Scientist: The target is the CRISPR-associated endoribonuclease Cas2: MRHCYVVFYDICDSKRLRHVFKTMNGFGDHMQYSVFLCRLNKQRLHEMRKTLSEIIDPDEDQIIMINIGPEHLLPKLDITHLGVQPAIEIRSAVII

The starting nanobody, numbered sequentially along its chain, is: EVQLVESGGGLVQAGGSLRLSCVASGIGASVDHIAWYRQPPGNERDWVATIYLDIIVYADSVKGRFTVSRDNAKNTLYLQMNSLEPEDTATYYCWDFRRYIWGQGTLVTVSS

In silico complex, binder last:
Amino acid sequence: MRHCYVVFYDICDSKRLRHVFKTMNGFGDHMQYSVFLCRLNKQRLHEMRKTLSEIIDPDEDQIIMINIGPEHLLPKLDITHLGVQPAIEIRSAVII
Amino acid sequence: EVQLVESGGGLVQAGGSLRLSCVASGIGASVDHIAWYRQPPGNERDWVATIYLDIIVYADSVKGRFTVSRDNAKNTLYLQMNSLEPEDTATYYCWDFRRYIWGQGTLVTVSS
């Protein structure tokens, strides 16, 4: 069973930032400059955390991961959007 | 302020090629943080490829067929599309994910 995670990062070094960005594209969908939406089971979550831990500097960098619930409940989540049209459809559970 | 304009769309036969352009204009314009998306008729928008500074990533559906390149002197990002298939038919958009700016799109139609 997959859960949805919103992942925010603030990475101080430009080389580490590029590696985090590339890594996150392997695990989730890009939402904002440093924000991804990931649909992960426990094994994939472990892989993502391990890979990110190998890249970041724990004294300078920050990553926040918020579990926002099971994937099948995502369409029922109370999501509000203001401003420019988002790049991805957050409410949709469709894989089209 | 900053604007993105796509061009190069058109009608092409299956197996053919087409090159799209995304031109950034305005003060502070750049093409360092651009993603290509496409919206097939009657469907939701799909991610195609992203350039993030010197990193280029592709959706699995286009790897090996599509190539992103950049001309910084012209503030232009290119999407070279080879081996086109009818399912590549869509309106193609560029998206600046640092400034949150969409282009207006360019239509690509691939006939069988």

Colleague: All the structures here are computed, and every effect on binding comes from a calculation on the interface rather than from an experiment.

Scientist: The first mutant changes the binder's L to E at position 53, in CDR2, and Y to V at position 100, in CDR3. What happens?

Colleague: L53 rests against the target's R18, while Y100 touches the target's Q32 and hydrogen bonds to the backbone of its Y33. The mutant ranks higher than the start and becomes the incumbent, the design that further substitutions build on. E53 stays against R18 and adds a salt bridge, and V100 trades the tyrosine's contacts for one with the target's V84. Both pairings make chemical sense, acid with base and nonpolar with nonpolar, but neither substitution can be credited alone.

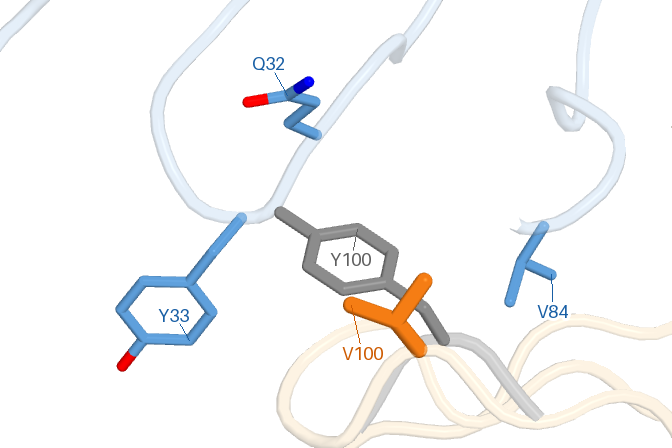
Y to V at binder position 100 with target Q32, Y33 and V84, showing the old side chain in gray, the new one in orange and target residues in blue. Here and below, any dashes link polar atoms that lie close in one sampled model; only those that persist from model to model count as bonds in the text.

Scientist: What about Y to L at position 52, in CDR2?

Colleague: In the incumbent, Y52 lies against the target's L17, R18, F21 and Y33, and also hydrogen bonds to Y33. Leucine is predicted to be very harmful, and no reliable binding arrangement emerges. It is hydrophobic but smaller, and lacks the flat ring that probably lets one side chain cover this patch.

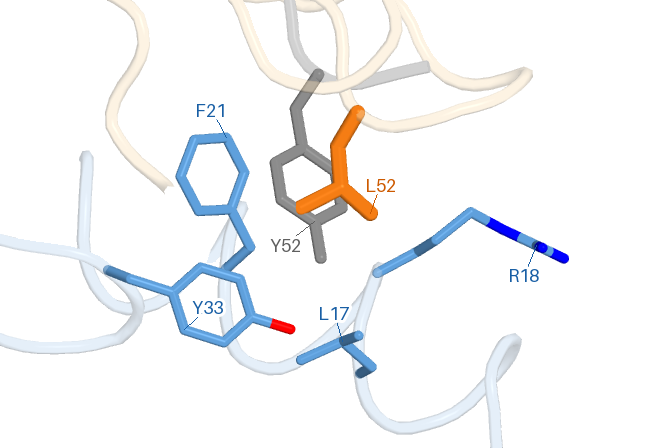
Y to L at binder position 52, with target L17, R18, F21 and Y33.

Scientist: How does I to T at position 55 fare?

Colleague: I55, also in CDR2, leans on the target's R18 and K22. The mutant ranks far lower, and its placement on the target is uncertain. Arginine and lysine have charged tips but long hydrocarbon stems, and threonine's hydroxyl may be a poor partner for those stems.

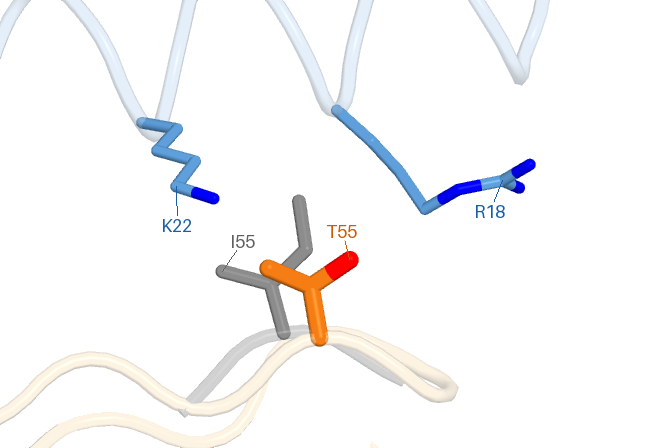
I to T at binder position 55, with target R18 and K22.

Scientist: And F to V at position 97, in CDR3?

Colleague: F97 sits against two target rings, H30 and Y33. With valine the design underperforms badly in silico, leaving no dependable model of the complex. A short, branched side chain probably cannot reach across both rings as phenylalanine does.

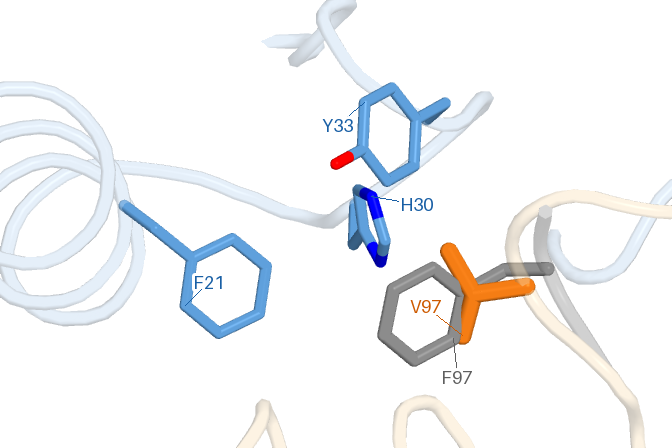
F to V at binder position 97, overlaid on the earlier design's pose, with target F21, H30 and Y33.

Scientist: Suppose we combine F to L at position 97 with R to S at position 98.

Colleague: Beside F97 and its contacts with the target's H30 and Y33, the binder's R98 both touches Y33 and hydrogen bonds to it. The pair is predicted to be strongly harmful, and the binder finds no convincing position. Both side chains shrink, which could strip away much of the packing around Y33, though the blame cannot be divided between them.

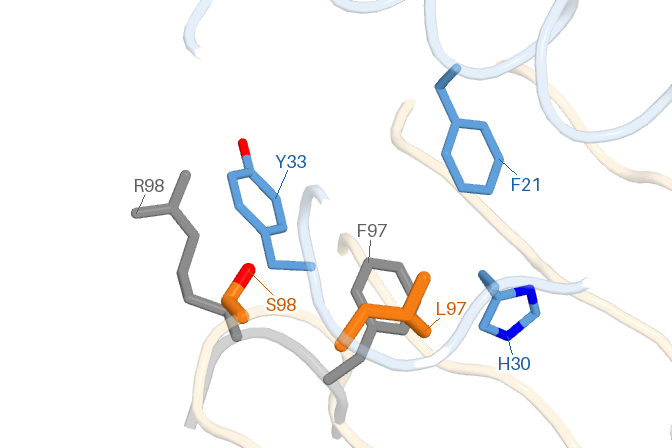
F to L at binder position 97 and R to S at position 98, with target F21, H30 and Y33.

Scientist: What comes of Y to S at position 52 together with R to Y at position 98?

Colleague: Both original residues hydrogen bond to the target's Y33, and Y52 also covers L17, R18 and F21. This mutant ranks far below the incumbent, with no trustworthy contacts to examine. Serine keeps a hydroxyl but gives up the ring, a plausible cause given the leucine result. Whether tyrosine is acceptable at 98 remains open.

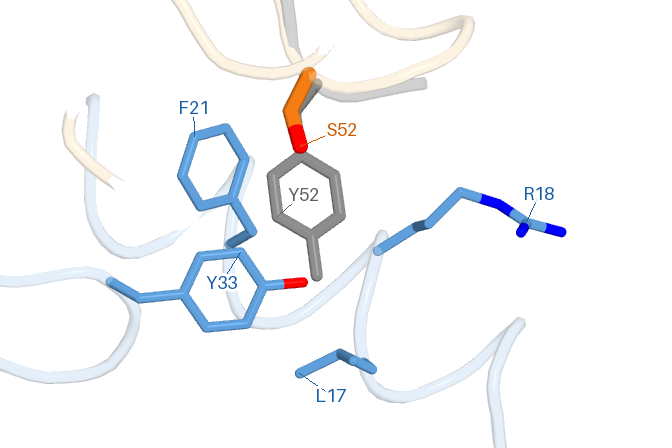
Y to S at binder position 52, with target L17, R18, F21 and Y33.

Scientist: How about E to Y at position 53?

Colleague: E53 lies along the target's R18 and forms a salt bridge with it. Tyrosine underperforms by a wide margin in silico, and the complex cannot be modelled with confidence. An aromatic ring can stack on arginine in principle, but here the lost charge, the added bulk or both seem to outweigh that.

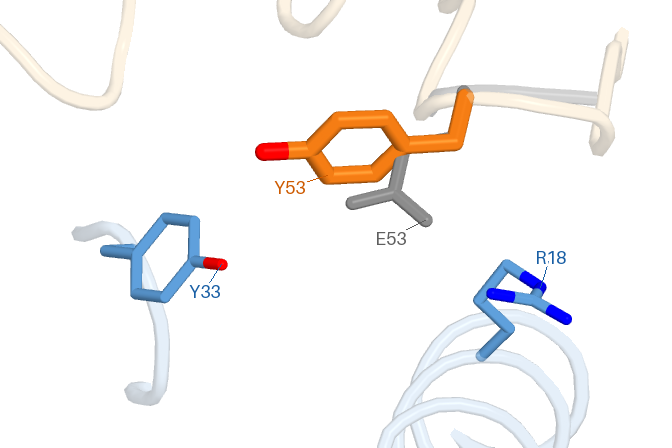
E to Y at binder position 53, overlaid on the earlier design's pose, with target R18 and Y33.

Scientist: What does I to V at position 55 do?

Colleague: It removes one carbon from the isoleucine that touches the target's R18 and K22. The substitution is predicted to be helpful, so V55 joins E53 and V100 in the new incumbent. Valine touches the same two residues, so the contacts do not explain the gain, though a smaller side chain may fit more easily. The comparison with threonine is instructive: the two have nearly the same shape, which suggests that polarity was threonine's problem.

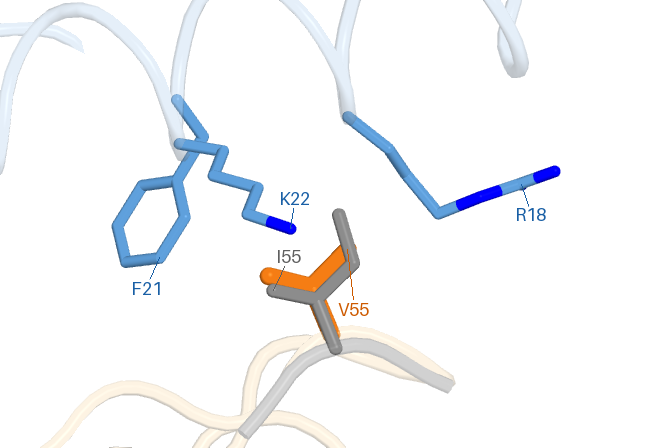
I to V at binder position 55, with target R18, F21 and K22.

Scientist: And E to Q at position 53?

Colleague: This replaces the acid that pairs with the target's R18 by an amide of similar size. The mutant ranks far lower and has no well-defined binding position. Since the shape hardly changes, the negative charge is probably what counts. The starting design does manage with leucine here, so the need for an acid may depend on the rest of the binder.

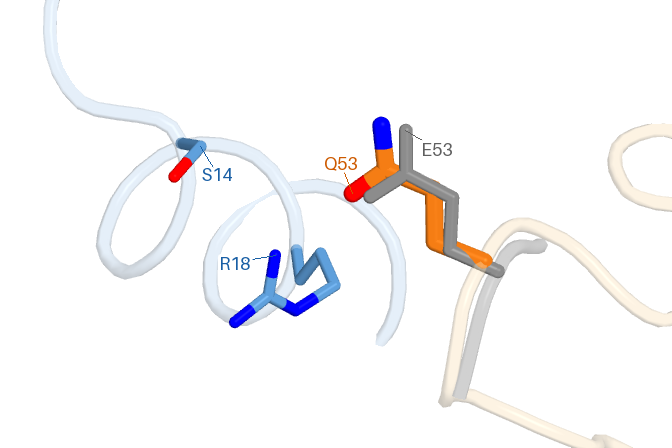
E to Q at binder position 53, overlaid on the earlier design's pose, with target S14 and R18.

Scientist: Take F to H at position 97 with V to Y at position 100.

Colleague: F97 contacts the target's H30 and Y33, and V100 contacts its V84. Together the substitutions are predicted to do great harm, and the modelled arrangement is unreliable. Histidine is a smaller, more polar ring than phenylalanine, while tyrosine restores the bulky starting residue at 100. Either could contribute, so this does not rule out histidine on its own.

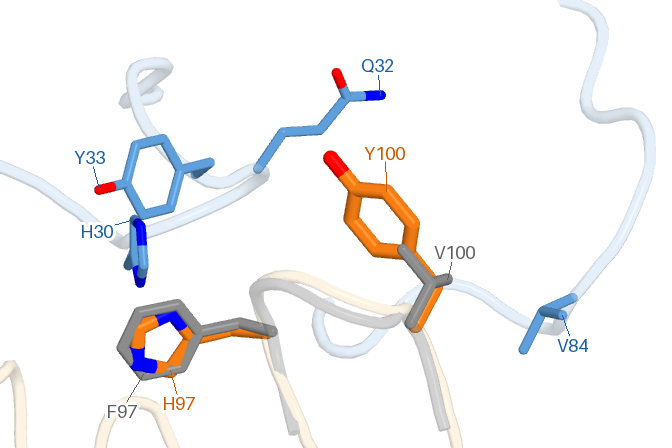
F to H at binder position 97 and V to Y at position 100, with target H30, Q32, Y33 and V84.

Scientist: What about Y to P at position 52 plus F to I at position 97?

Colleague: These two binder rings share the target's Y33, with Y52 also reaching L17, R18 and F21, and F97 reaching H30. The mutant severely underperforms the incumbent in silico, and no credible complex results. Losing both rings probably leaves the target's aromatic surface poorly covered, and proline may also distort CDR2. Their separate effects are unknown.

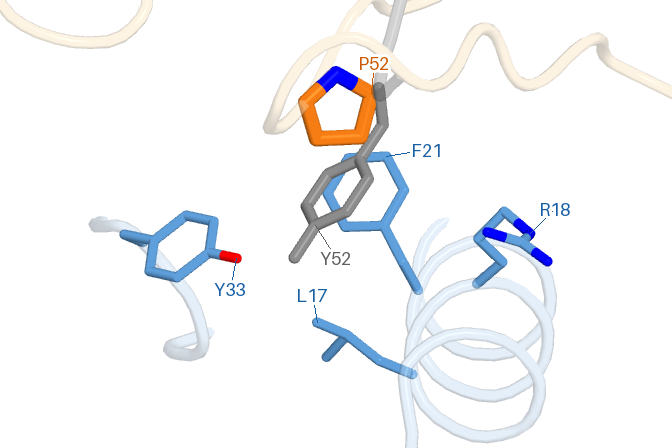
Y to P at binder position 52, with target L17, R18, F21 and Y33.

Scientist: How does D to P at position 54 turn out?

Colleague: D54 is the other CDR2 acid that touches the target's R18 and forms a salt bridge to it. Proline ranks much lower, with the binder's position left in doubt. It removes the charge and restricts the loop's backbone, and either could account for the drop.

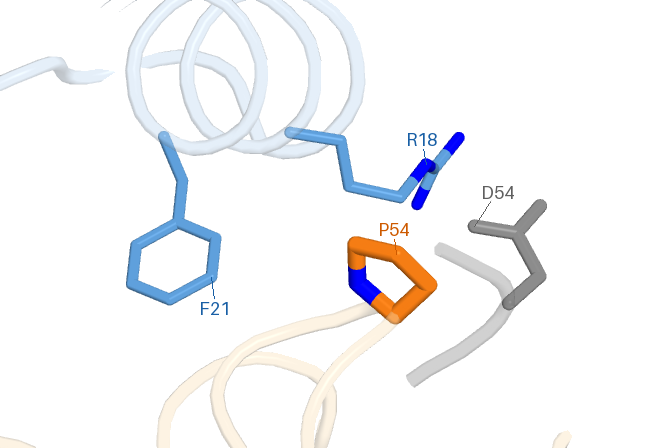
D to P at binder position 54, with target R18 and F21.

Scientist: What if F to V at position 97 is made again, now with V55 present?

Colleague: F97 still lies against the target's H30 and Y33. Once more valine is predicted to be very harmful and gives no dependable complex. The gain at 55 evidently cannot make up for the missing ring.

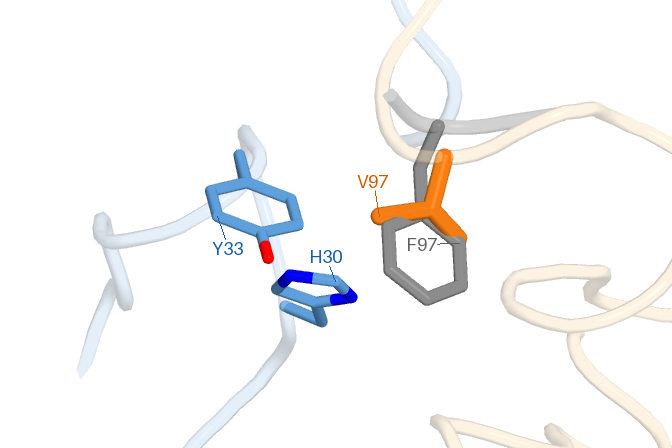
F to V at binder position 97, overlaid on the earlier design's pose, with target H30 and Y33.

Scientist: And E to Q at position 53 along with R to V at position 98?

Colleague: E53 supplies a salt bridge to the target's R18, and R98 packs and hydrogen bonds against its Y33. The combination ranks far lower, without a clear placement on the target. Glutamine at 53 has a similarly large effect alone, so this says little about valine at 98.

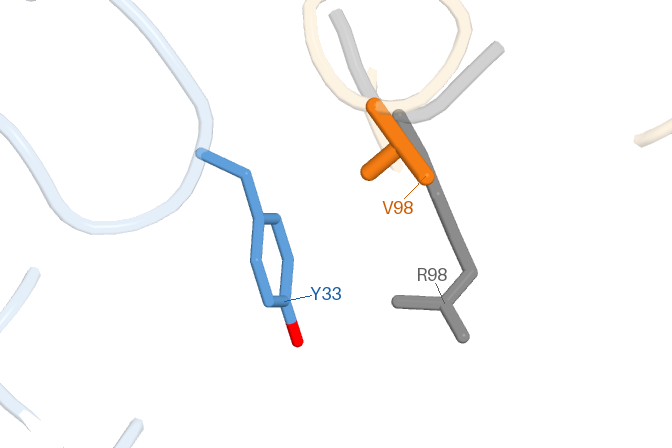
R to V at binder position 98, with target Y33.

Scientist: What happens with D to V at position 54?

Colleague: The starting point is again the aspartate's contact and salt bridge with the target's R18. In silico, valine underperforms heavily, and no binding arrangement is convincing. Valine and proline both remove the charge, making the lost salt bridge the simplest shared explanation, although both might also strain the loop.

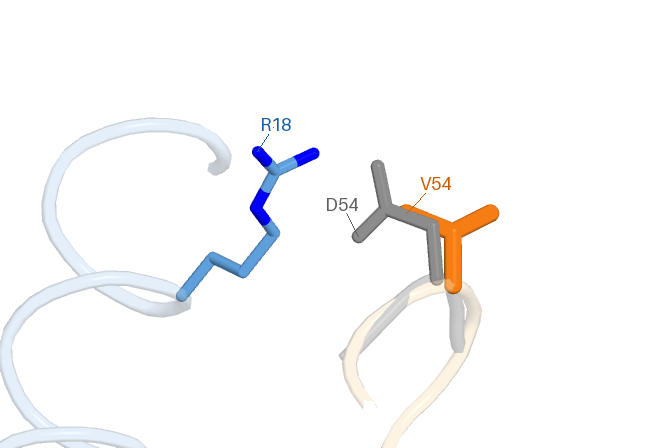
D to V at binder position 54, with target R18.

Scientist: How about Y to F at position 52?

Colleague: Y52 covers the target's L17, R18, F21 and Y33, and its hydroxyl hydrogen bonds to Y33. Phenylalanine outperforms it in silico by a large margin, and the F52 mutant becomes the incumbent. The ring keeps the same neighbors while the hydrogen bond disappears. Perhaps that bond does not repay the cost of burying a polar group in a mostly nonpolar patch.

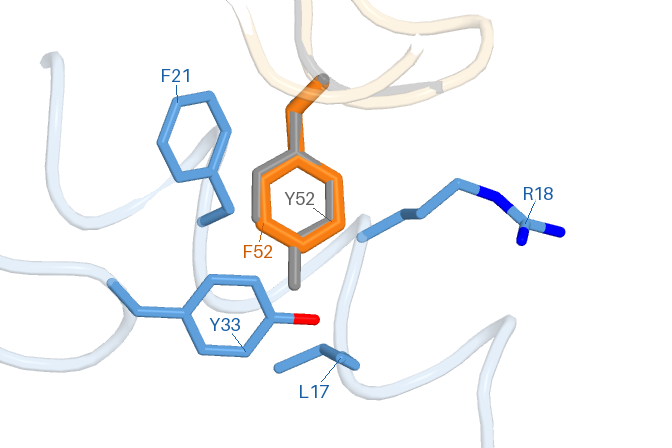
Y to F at binder position 52, with target L17, R18, F21 and Y33.

Scientist: Consider F to Y at position 52 with V to I at position 100.

Colleague: F52 rests on the target's L17, R18, F21 and Y33, and V100 on its V84. This mutant ranks lower, so the incumbent stays. Tyrosine keeps the packing and regains the hydrogen bond to Y33, while isoleucine still touches V84. The returning hydroxyl is the likely cause, since removing it alone is predicted to help, but isoleucine's own effect is unresolved.

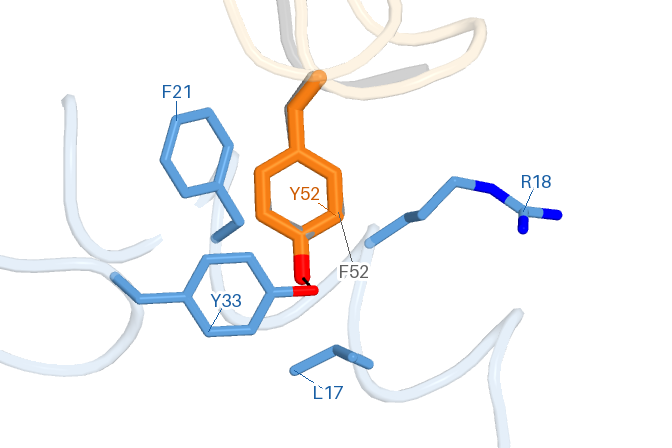
F to Y at binder position 52, with target L17, R18, F21 and Y33.

Scientist: And F to W at position 52?

Colleague: That puts a double ring where phenylalanine meets the target's L17, R18, F21 and Y33. It is predicted to be very harmful. Tryptophan touches the same residues, so the contacts alone do not explain the loss. Its larger ring system may fit the patch awkwardly.

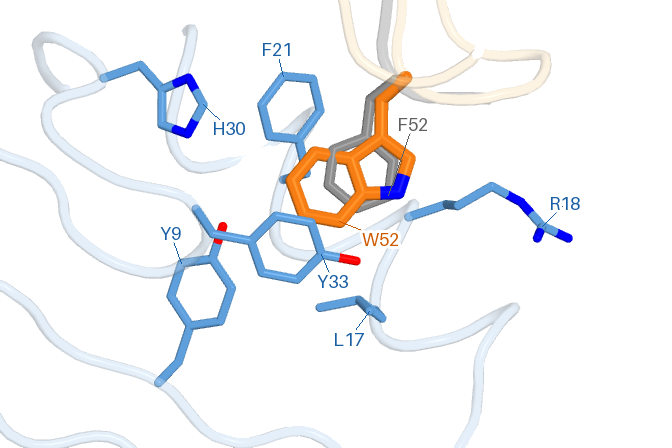
F to W at binder position 52, with target Y9, L17, R18, F21, H30 and Y33.

Scientist: Which design comes out best overall?

Colleague: The one with Y to F at position 52, L to E at position 53, I to V at position 55 and Y to V at position 100. It ranks far higher than the start, and its interface is predicted with confidence, though real binding is unknown.

Its sequence is: EVQLVESGGGLVQAGGSLRLSCVASGIGASVDHIAWYRQPPGNERDWVATIFEDVIVYADSVKGRFTVSRDNAKNTLYLQMNSLEPEDTATYYCWDFRRVIWGQGTLVTVSS

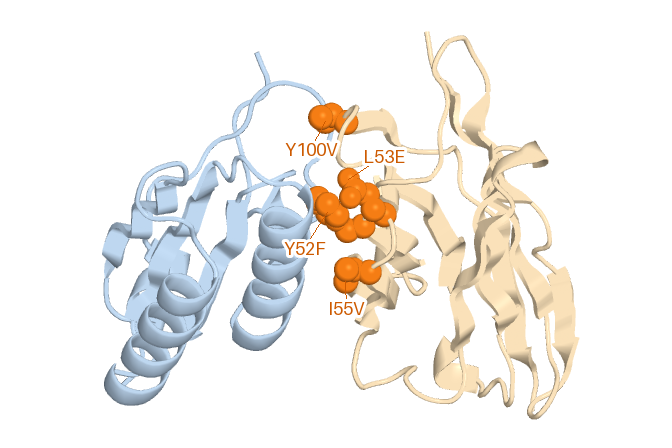
The whole final complex, with the target in pale blue, the binder in pale orange and side chains that differ from the start as orange spheres.

Scientist: So what does this target want from a binder?

Colleague: The predictions favor aromatic packing flanked by acids. Binder position 52 does best with phenylalanine against the target's L17, R18, F21 and Y33, and position 97 with phenylalanine against H30 and Y33. E53 and D54 both pair with the target's R18, while a small nonpolar valine at 55 lies against R18, F21 and K22.

Support is thinner for the binder's R98 on target Y33 and its V100 on target V84, since neither position is varied alone. Its framework residues Y37 and W102 meet the target's A87, and W102 hydrogen bonds to the backbone of Q85, but neither is varied at all.

The predictions argue against removing the ring at 52 or 97, enlarging it or adding a hydroxyl at 52, neutralizing either acid, and putting a polar side chain such as threonine at 55.